Mutating a nanobody against a bdelloid ubiquitin-like protein

The target, a ubiquitin-like protein from Bdelloidea: MTSIPVSIKHGGTTYHMHLDNQSDISKSEQFNLIANHIHIPSDRLKLIYKGKRYTKDNWHDLSLISNMNFLSIGEQNEDETNIDTKDIECIMHQLKVDRNTAVRALKLHPNTIDAILYLGNK

The starting nanobody, numbered sequentially along its chain: DVQLVESGGGLVQAGGSLRLSCAASGFTVSDYYMYWGRQAPGKGREWVSGIAGKSGLKAYASSVKGRFTISRDNAKNTLYLQMNNLKPEDTALYYCVKDVHGPGEEYNGDEPLLYWGQGTQVTVSS

Predicted structure:
């Protein structure tokens, strides 16, 4: 089984992964696995290699080879560990903020009322 | 509802092997991107290995490549992680994760991204 090591840099973090590169694997699935690993939704992910920008729409143009180093651009999803999904969705609905904004507020103010007040003062 | 139940963890000596299982219900595992993550005490979460929906394309973190193998049994709706040549640094709570999107679906920014199980503890002693 052949695997291809790649690295992806996002901000100050470098992610390393090995992708199996056997047979007629869908390029879109390959892009989505990278997106999943670095926690950037594929709709928002841009990968830069040798000055060219790759999105889910043109990733098929890239022939992946070993030791390619990418720069990634896109907002990462916030880690929701130990945060109640109901609280996130409540804040998103009441204040019409995106999910990452709600999660960040709950990280600062685990009490949902305090998180709402925090965001409401902005 | 989506449910993920991990099992197969335990105490093992360095160099040993374990096989983790993740029994899934409420969805078909082959329709979604699935992965194993782990969290060691006092550290952030770490992506370990993933498997793409229809194609079954596999990917591994460099720290586990050659030692761990992800697989699935679609008839049993179960995800597996075969862990060989275990090291003390592999000690962690291991959990399986379902991405909310199937192949070709677009993320709209407002949905939960991940469903996960409670995890299964792997402890590797020297």
């Amino acid at each position: 089984m052949t695997s291809i090591p790649v690295s992806i840099k996002h901000g100050g973090t470098t992610y390393h992964m090995h992708l199996d590169n056997q047979s007629d694997i869908s390029k879109s699935e390959q892009f989505n696995l990278i997106a999943n690993h670095i926690h950037i939704p594929s709709d928002r992910l841009k990968l830069i290699y040798k000055g060219k920008r790759y999105t889910k729409d043109n990733w098929h143009d890239l022939s992946l080879i070993s030791n390619m180093n990418f720069l990634s651009i896109g907002e990462q999803n916030e880690d929701e560990t130990n945060i109640d999904t109901k609280d996130i969705e409540c804040i998103m609905h009441q204040l019409k903020v995106d999910r990452n904004t709600a999660v960040r507020a709950l990280k600062l103010h685990p009490n949902t009322i305090d998180a709402i007040l925090y965001l409401g003062n902005k | 509802d989506v449910q993920l139940v991990e099992s197969g963890g335990g105490l093992v000596q360095a160099g040993g092997s374990l096989r983790l299982s993740c029994a899934a219900s409420g969805f078909t595992v082959s329709d979604y991107y699935m992965y194993w993550g782990r969290q060691a005490p006092g550290k952030g979460r770490e992506w370990v290995s993933g498997i793409a929906g229809k194609s079954g394309l596999k990917a591994y973190a460099s720290s586990v490549k050659g030692r761990f193998t992800i697989s699935r049994d679609n008839a049993k709706n179960t995800l597996y992680l075969q862990m060989n040549n275990l090291k003390p640094e592999d000690t962690a709570l291991y959990y399986c994760v379902k991405d909310v999107h199937g192949p070709g679906e677009e993320y709209n920014g407002d949905e939960p991204l991940l469903y996960w199980g409670q995890g299964t503890q792997v402890t590797v002693s020297s």

All structures and changes in binding reported here are predicted, not measured.

Round 1. Q: What verdict would you give the binder's Leu57 to Ser and Lys58 to Ser, both in CDR2? A: Unfavourable; predicted binding goes down. Neither the starting design nor this variant can be placed reliably on the target, so contacts offer no explanation. The starting design remains the best so far.

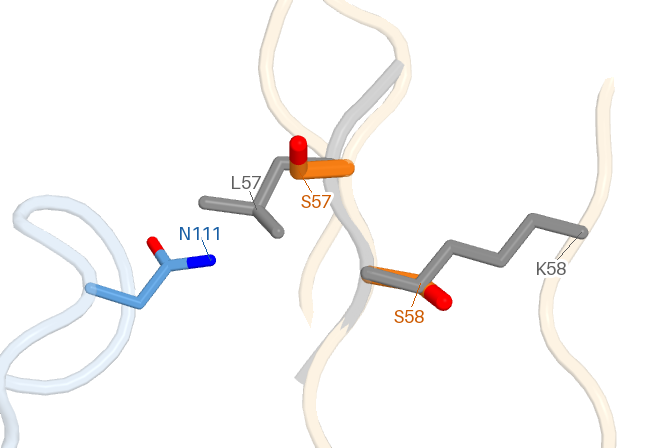
Leu57 to Ser and Lys58 to Ser, overlaid near target Asn111, with old side chains gray, new ones orange and target residues blue. Dashes in these pictures mark polar contacts in a single prediction; only those that persist from model to model count as bonds in the text.

Round 2. Q: How would you characterise the impact of Gly50 to His and Ser55 to Leu, in CDR2, on the bound state? A: It is predicted to be destabilised. Both mutations add bulk, but the binder's position is still too uncertain to say what they touch. Neither is kept.

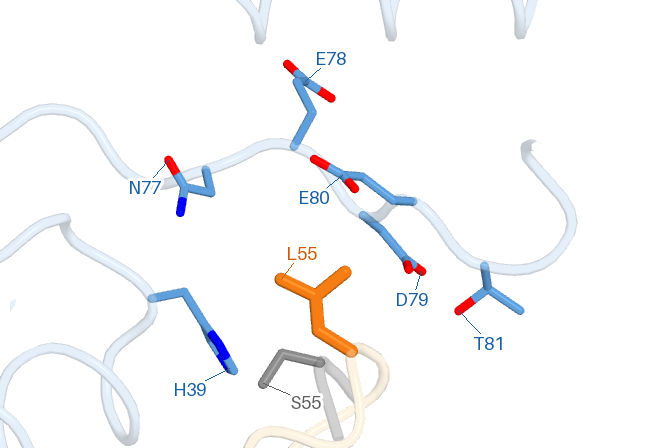
Ser55 to Leu, overlaid near target His39 and Asn77 to Thr81.

Round 3. Q: Gain, loss or no change from Asp99 to Gln and Asp110 to Tyr, in CDR3? A: A large predicted gain. A credible complex appears, with binder Tyr110 resting against target Met92 and Asp98, and binder Gln99 grazing target Asn36. Shedding negative charge and offering a ring to the greasy methionine may both help, though this round cannot separate them. This becomes the best design so far.

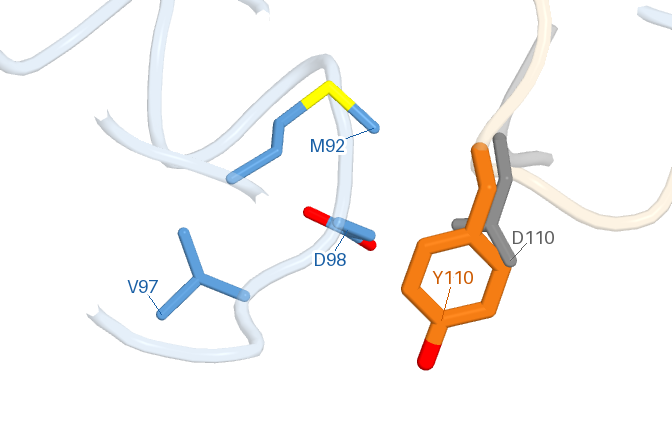
Asp110 to Tyr, with target Met92, Val97 and Asp98.

Round 4. Q: True or false: with Tyr33 to Arg in CDR1, the binder no longer binds as well as the best design so far. A: True, it is predicted to bind far less well. The tyrosine lies against target Glu29 and Asn32 and hydrogen bonds to the latter; with arginine, no dependable pose remains. The flat ring seems to suit this helix better than a flexible positive chain, despite the nearby glutamate. Tyr33 stays.

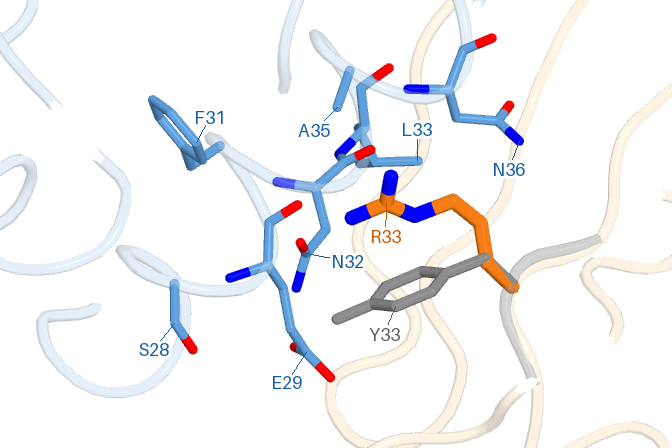
Tyr33 to Arg, overlaid near target Glu29, Asn32 and Asn36.

Round 5. Q: Would Lys58 to Thr in CDR2, with Leu114 to Ile in CDR3, likely compromise the binder's hold? A: Yes, the predicted hold loosens. Binder Thr58 preserves the backbone hydrogen bond with target Asp20, while position 114 shifts its faint contacts from target Asn36 and His39 to Asn77, Thr85 and Arg99. Binder Arg45 trades a hydrogen bond to target Thr81 for a salt bridge with Asp79, and binder Tyr107 leaves target Arg44. That lost packing, or the missing positive charge beside Asp20, may be the cost. Both mutations are dropped.

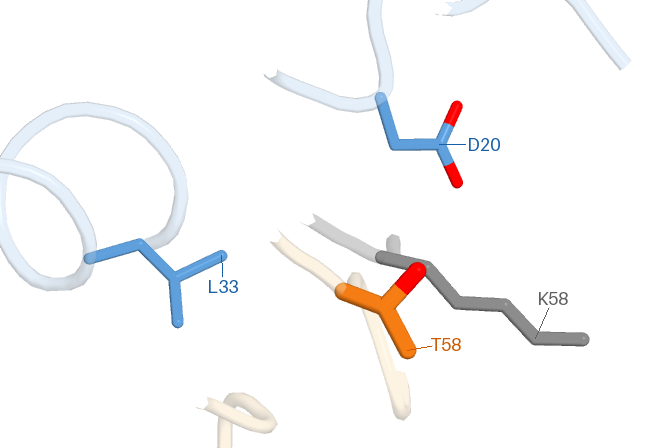
Lys58 to Thr, with target Asp20 and Leu33.

Round 6. Q: Were the binder to carry Ala59 to Val in CDR2 and Gly109 to Glu in CDR3, how would it fare? A: Likely far worse than the best design so far, and the pair is discarded. Binder Ala59 nestles against target Leu19 and Leu33, and binder Gly109 forms a backbone hydrogen bond with target Arg99. The variant has no reliable placement. Valine may crowd the leucines, or glutamate may disturb the loop.

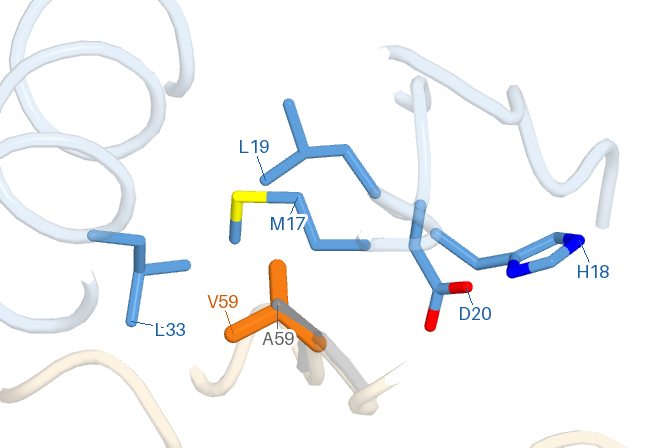
Ala59 to Val, overlaid near target Leu19 and Leu33.

Round 7. Q: What is the verdict on Tyr35 to Asn in CDR1 with Ser55 to Asp in CDR2? A: Strongly unfavourable; predicted binding drops and the pose becomes uncertain. Binder Tyr35 leans on target Asn36, and binder Ser55 hydrogen bonds to target Glu29 through backbone and side chain. Asparagine offers less packing surface, and aspartate would put like charges together, so either could be responsible. Neither is kept.

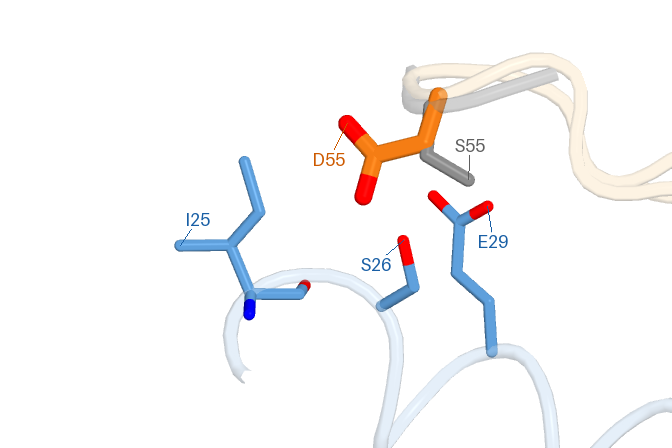
Ser55 to Asp, with target Ile25, Ser26 and Glu29.

Round 8. Q: What do Gly109 to Arg and Tyr110 to Leu, in CDR3, do to the bound state? A: They greatly destabilise it in the prediction, leaving no trustworthy pose. Before the change, these residues provide the backbone bond to target Arg99 and the packing against target Met92 and Asp98. The new arginine might be repelled by that Arg99, and leucine may cover less surface than the ring. Both are set aside.

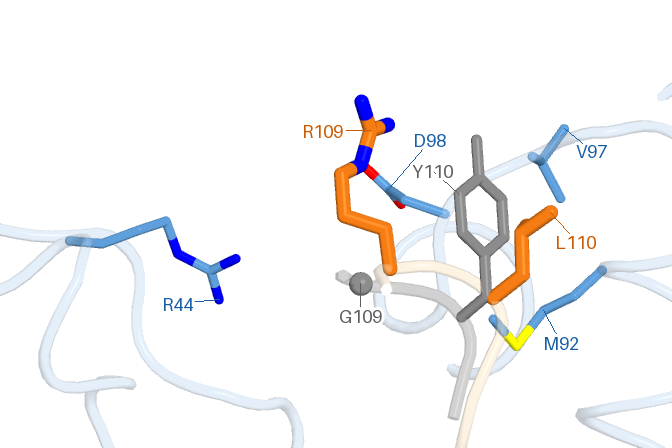
Gly109 to Arg and Tyr110 to Leu, with target Arg44, Met92, Val97 and Asp98.

Round 9. Q: Gain, loss or no change from Ser55 to Asn in CDR2 and Tyr110 to Phe in CDR3? A: A large predicted loss, so the best design so far stands. The changes look mild, yet the complex becomes uncertain. Asparagine may not reproduce serine's close bonding to target Glu29. Phenylalanine keeps a ring for target Met92 and Asp98 but lacks the hydroxyl; since Tyr110 shows no side-chain hydrogen bond, the contacts do not explain why that would matter.

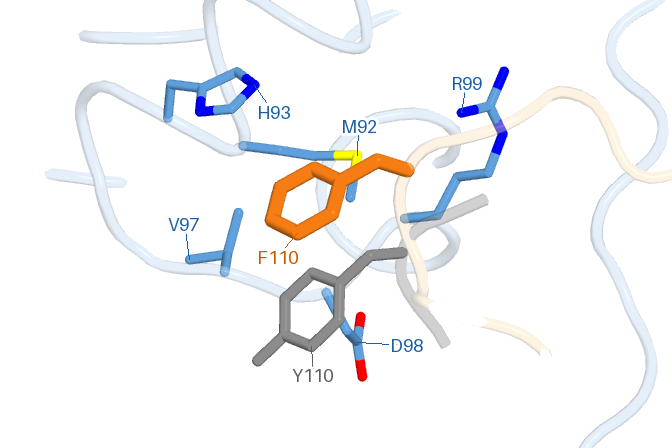
Tyr110 to Phe, with target Met92, Val97, Asp98 and Arg99.

Round 10. Q: True or false: Ala52 to Asp in CDR2, with Tyr107 to Arg in CDR3, weakens binding. A: True, predicted binding is far weaker, with no settled pose. Binder Ala52 sits against target Glu29 and Leu33, an awkward home for a negative charge. Binder Tyr107 contacts target Pro41, Arg44 and Asn77, hydrogen bonding to the last, and arginine there would face another positive charge. Either mismatch could account for the result, and neither mutation is kept.

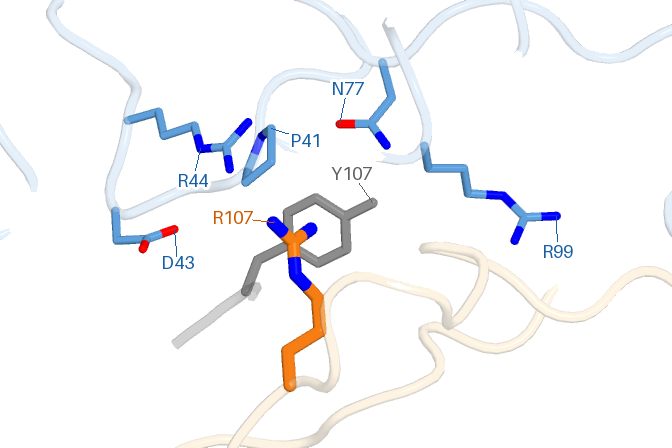
Tyr107 to Arg, overlaid near target Pro41, Arg44 and Asn77.

Round 11. Q: Would Gln99 to Asp and Tyr107 to Phe, in CDR3, likely compromise the hold? A: Yes, it is expected to weaken, and the pair is dropped. The restored binder Asp99 hydrogen bonds to target Asn36, which glutamine only brushes. But binder Phe107 gives up tyrosine's packing and its bond to target Asn77, merely skimming Asp43. Binder Leu113 also leaves Asn77, and an unfavourable approach of binder Glu106 to Asp43 disappears. The hydroxyl may anchor this loop. A pose survives with Asp99, hinting that Tyr110 matters more for round 3's complex.

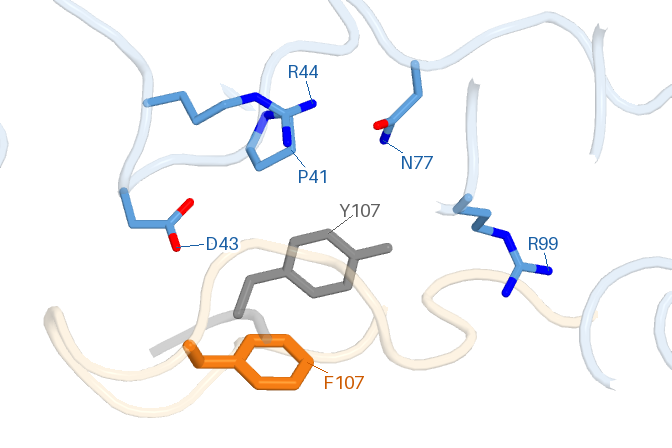
Tyr107 to Phe, with target Pro41, Asp43, Arg44 and Asn77.

Round 12. Q: How would the binder fare with Ser55 to Arg in CDR2 and Gly109 to Leu in CDR3? A: Likely far worse than the best design so far, which stands. The variant cannot be placed with confidence. Arginine complements the charge of target Glu29 but may be too long to mimic serine's bonds, while leucine could disrupt the backbone pairing with target Arg99. The two effects cannot be told apart.

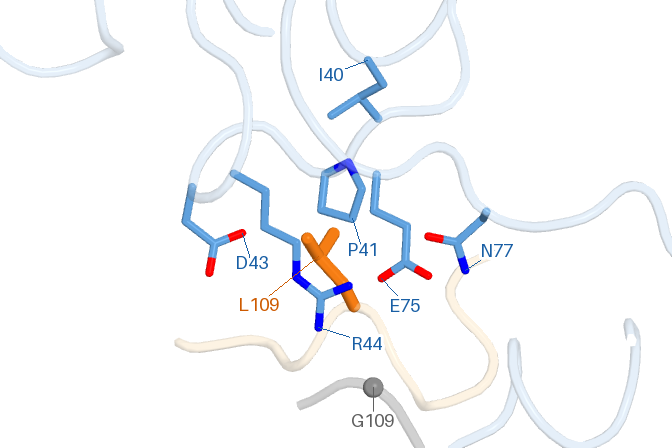
Gly109 to Leu, overlaid near target Pro41, Asp43, Arg44 and Asn77.

Round 13. Q: What verdict would you give Gly50 to Trp in CDR2 with Pro112 to Gln in CDR3? A: Very unfavourable; predicted binding falls and no clear pose remains. Binder Gly50 only just reaches target Leu33, but that gap may be too small for tryptophan. Glutamine also removes the proline ring that rests on target Arg99. Both mutations are discarded.

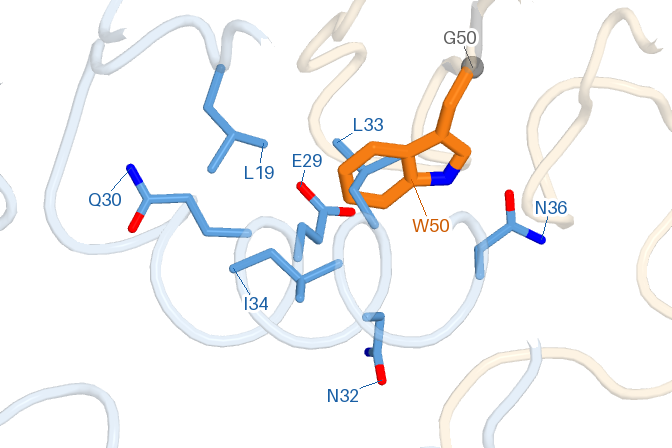
Gly50 to Trp, overlaid near target Asn32, Leu33 and Asn36.

Round 14. Q: How would you characterise the impact of Ala52 to Leu alone, in CDR2? A: The modelled bound state is severely destabilised. Alanine's methyl group fits against target Glu29 and Leu33, whereas leucine yields no convincing complex. Taken with the aspartate of round 10, this suggests that space is tight here, even for a hydrophobic side chain. Ala52 stays.

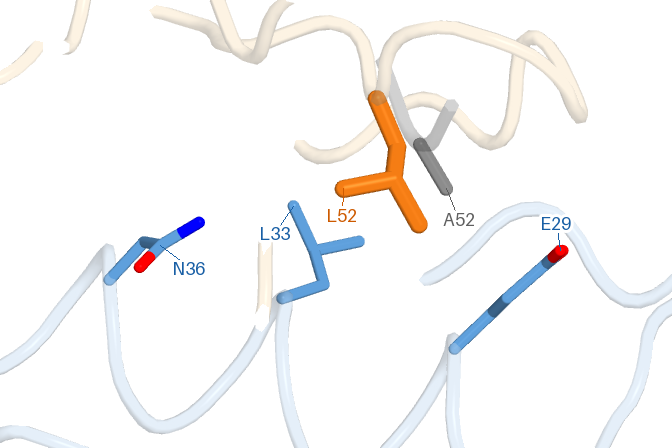
Ala52 to Leu, with target Glu29, Leu33 and Asn36.

Round 15. Q: Gain, loss or no change from Leu57 to Ala in CDR2? A: A predicted gain. Leucine touches target Asp20, Ser26, Glu29, Gln30 and Leu33, while alanine rests against Ile25 instead. Binder Lys58 gains a further backbone hydrogen bond to Asp20, though binder Tyr33 loses its bond to target Asn32. Removing bulk from mostly polar surroundings may let the loop settle closer. Round 1's serine is no fair comparison, having come with another mutation and without a reliable pose. Ala57 joins the best design so far.

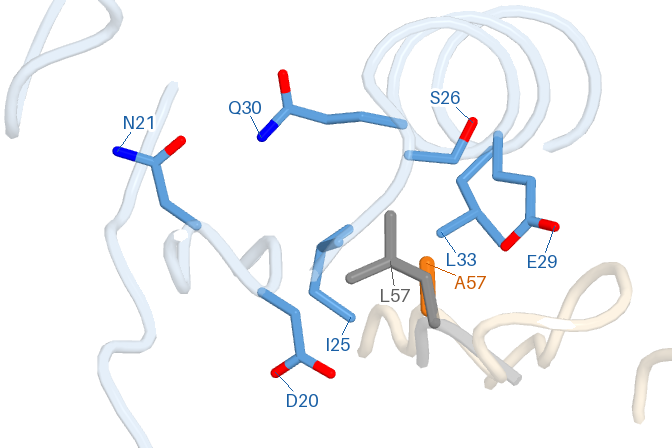
Leu57 to Ala, with target Asp20, Ile25, Ser26, Glu29, Gln30 and Leu33.

Round 16. Q: True or false: with Pro112 to Arg in CDR3, the binder no longer binds as well. A: True, it is predicted to bind much less well, and its placement becomes doubtful. Proline stiffens the loop and lies against target Arg99. Arginine, like round 13's glutamine, probably forfeits that shape, and may add charge repulsion too. Pro112 stays.

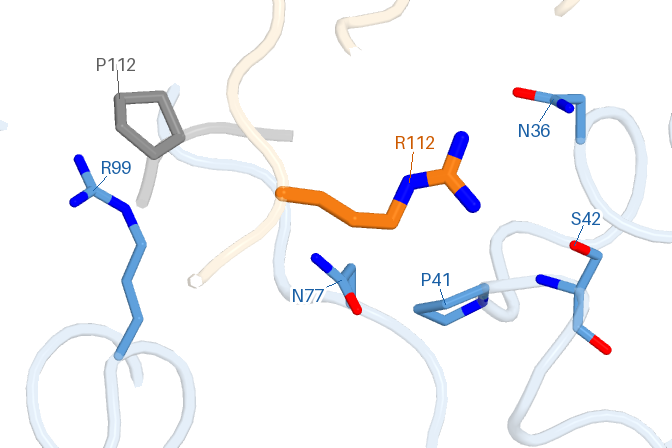
Pro112 to Arg, overlaid near target Pro41, Asn77 and Arg99.

Round 17. Q: Would Lys58 to Arg in CDR2, with Gly109 to Pro in CDR3, likely compromise the hold? A: Unlikely; the predicted hold tightens greatly, and both are kept. Binder Arg58 retains the backbone bonds to target Asp20, adds a salt bridge with it and reaches target Met1. Binder Pro109 maintains the backbone bond with target Arg99, perhaps bracing the loop as glutamate, arginine and leucine could not. Binder Ser62 gains a hydrogen bond to the backbone of target Met17, and binder Tyr107 gains contact with target Asp43 as the like-charged binder Glu106 withdraws. Binder Tyr110 picks up target Val97 but loses a backbone bond to Arg99. The credit belongs to the pair.

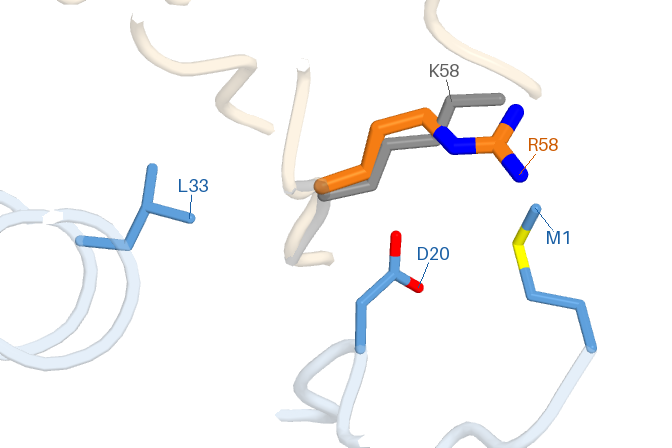
Lys58 to Arg, with target Met1, Asp20 and Leu33.

The best design overall carries Leu57 to Ala, Lys58 to Arg, Asp99 to Gln, Gly109 to Pro and Asp110 to Tyr. It has a confident modelled interface and is predicted to bind far better than the start: DVQLVESGGGLVQAGGSLRLSCAASGFTVSDYYMYWGRQAPGKGREWVSGIAGKSGARAYASSVKGRFTISRDNAKNTLYLQMNNLKPEDTALYYCVKQVHGPGEEYNPYEPLLYWGQGTQVTVSS

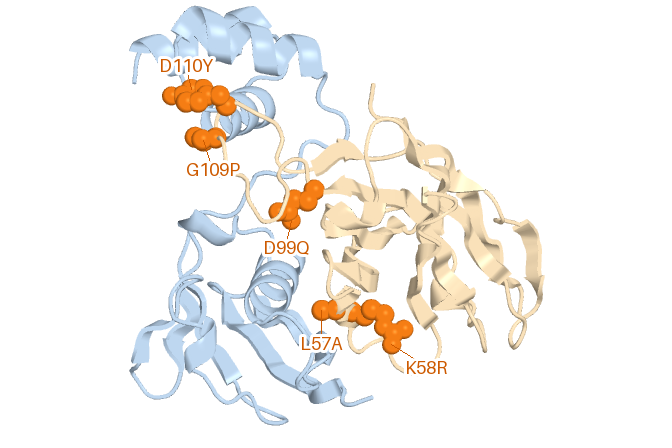
The final complex, with the target pale blue, the binder pale orange and the mutated side chains as orange spheres.

What does this target want from a binder? Along the target strand from His16 to Asp20, the predictions favour backbone pairing with binder Arg58, Tyr60 and Ser62, with the arginine also answering Asp20's charge. Against the target helix from Glu29 to His37, they favour aromatic rings at binder positions 33, 35 and 47, small residues at 50, 52 and 59, and the hydrogen bonds of Ser55 to Glu29 and Gln99 to Asn32. A small Ala57 suits neighbouring target Ile25.

In CDR3, they favour Tyr107 bonding to target Asn77, Tyr110 against target Val97 and Asp98, and prolines at 109 and 112 beside target Arg99.

The clearest things to avoid, each predicted from a single mutation, are leucine's bulk at binder positions 52 and 57 and arginine in place of Tyr33 or Pro112. Replacing Ser55, Tyr107 or Tyr110, or putting like charges face to face, also looks unfavourable, though that evidence comes only from paired mutations.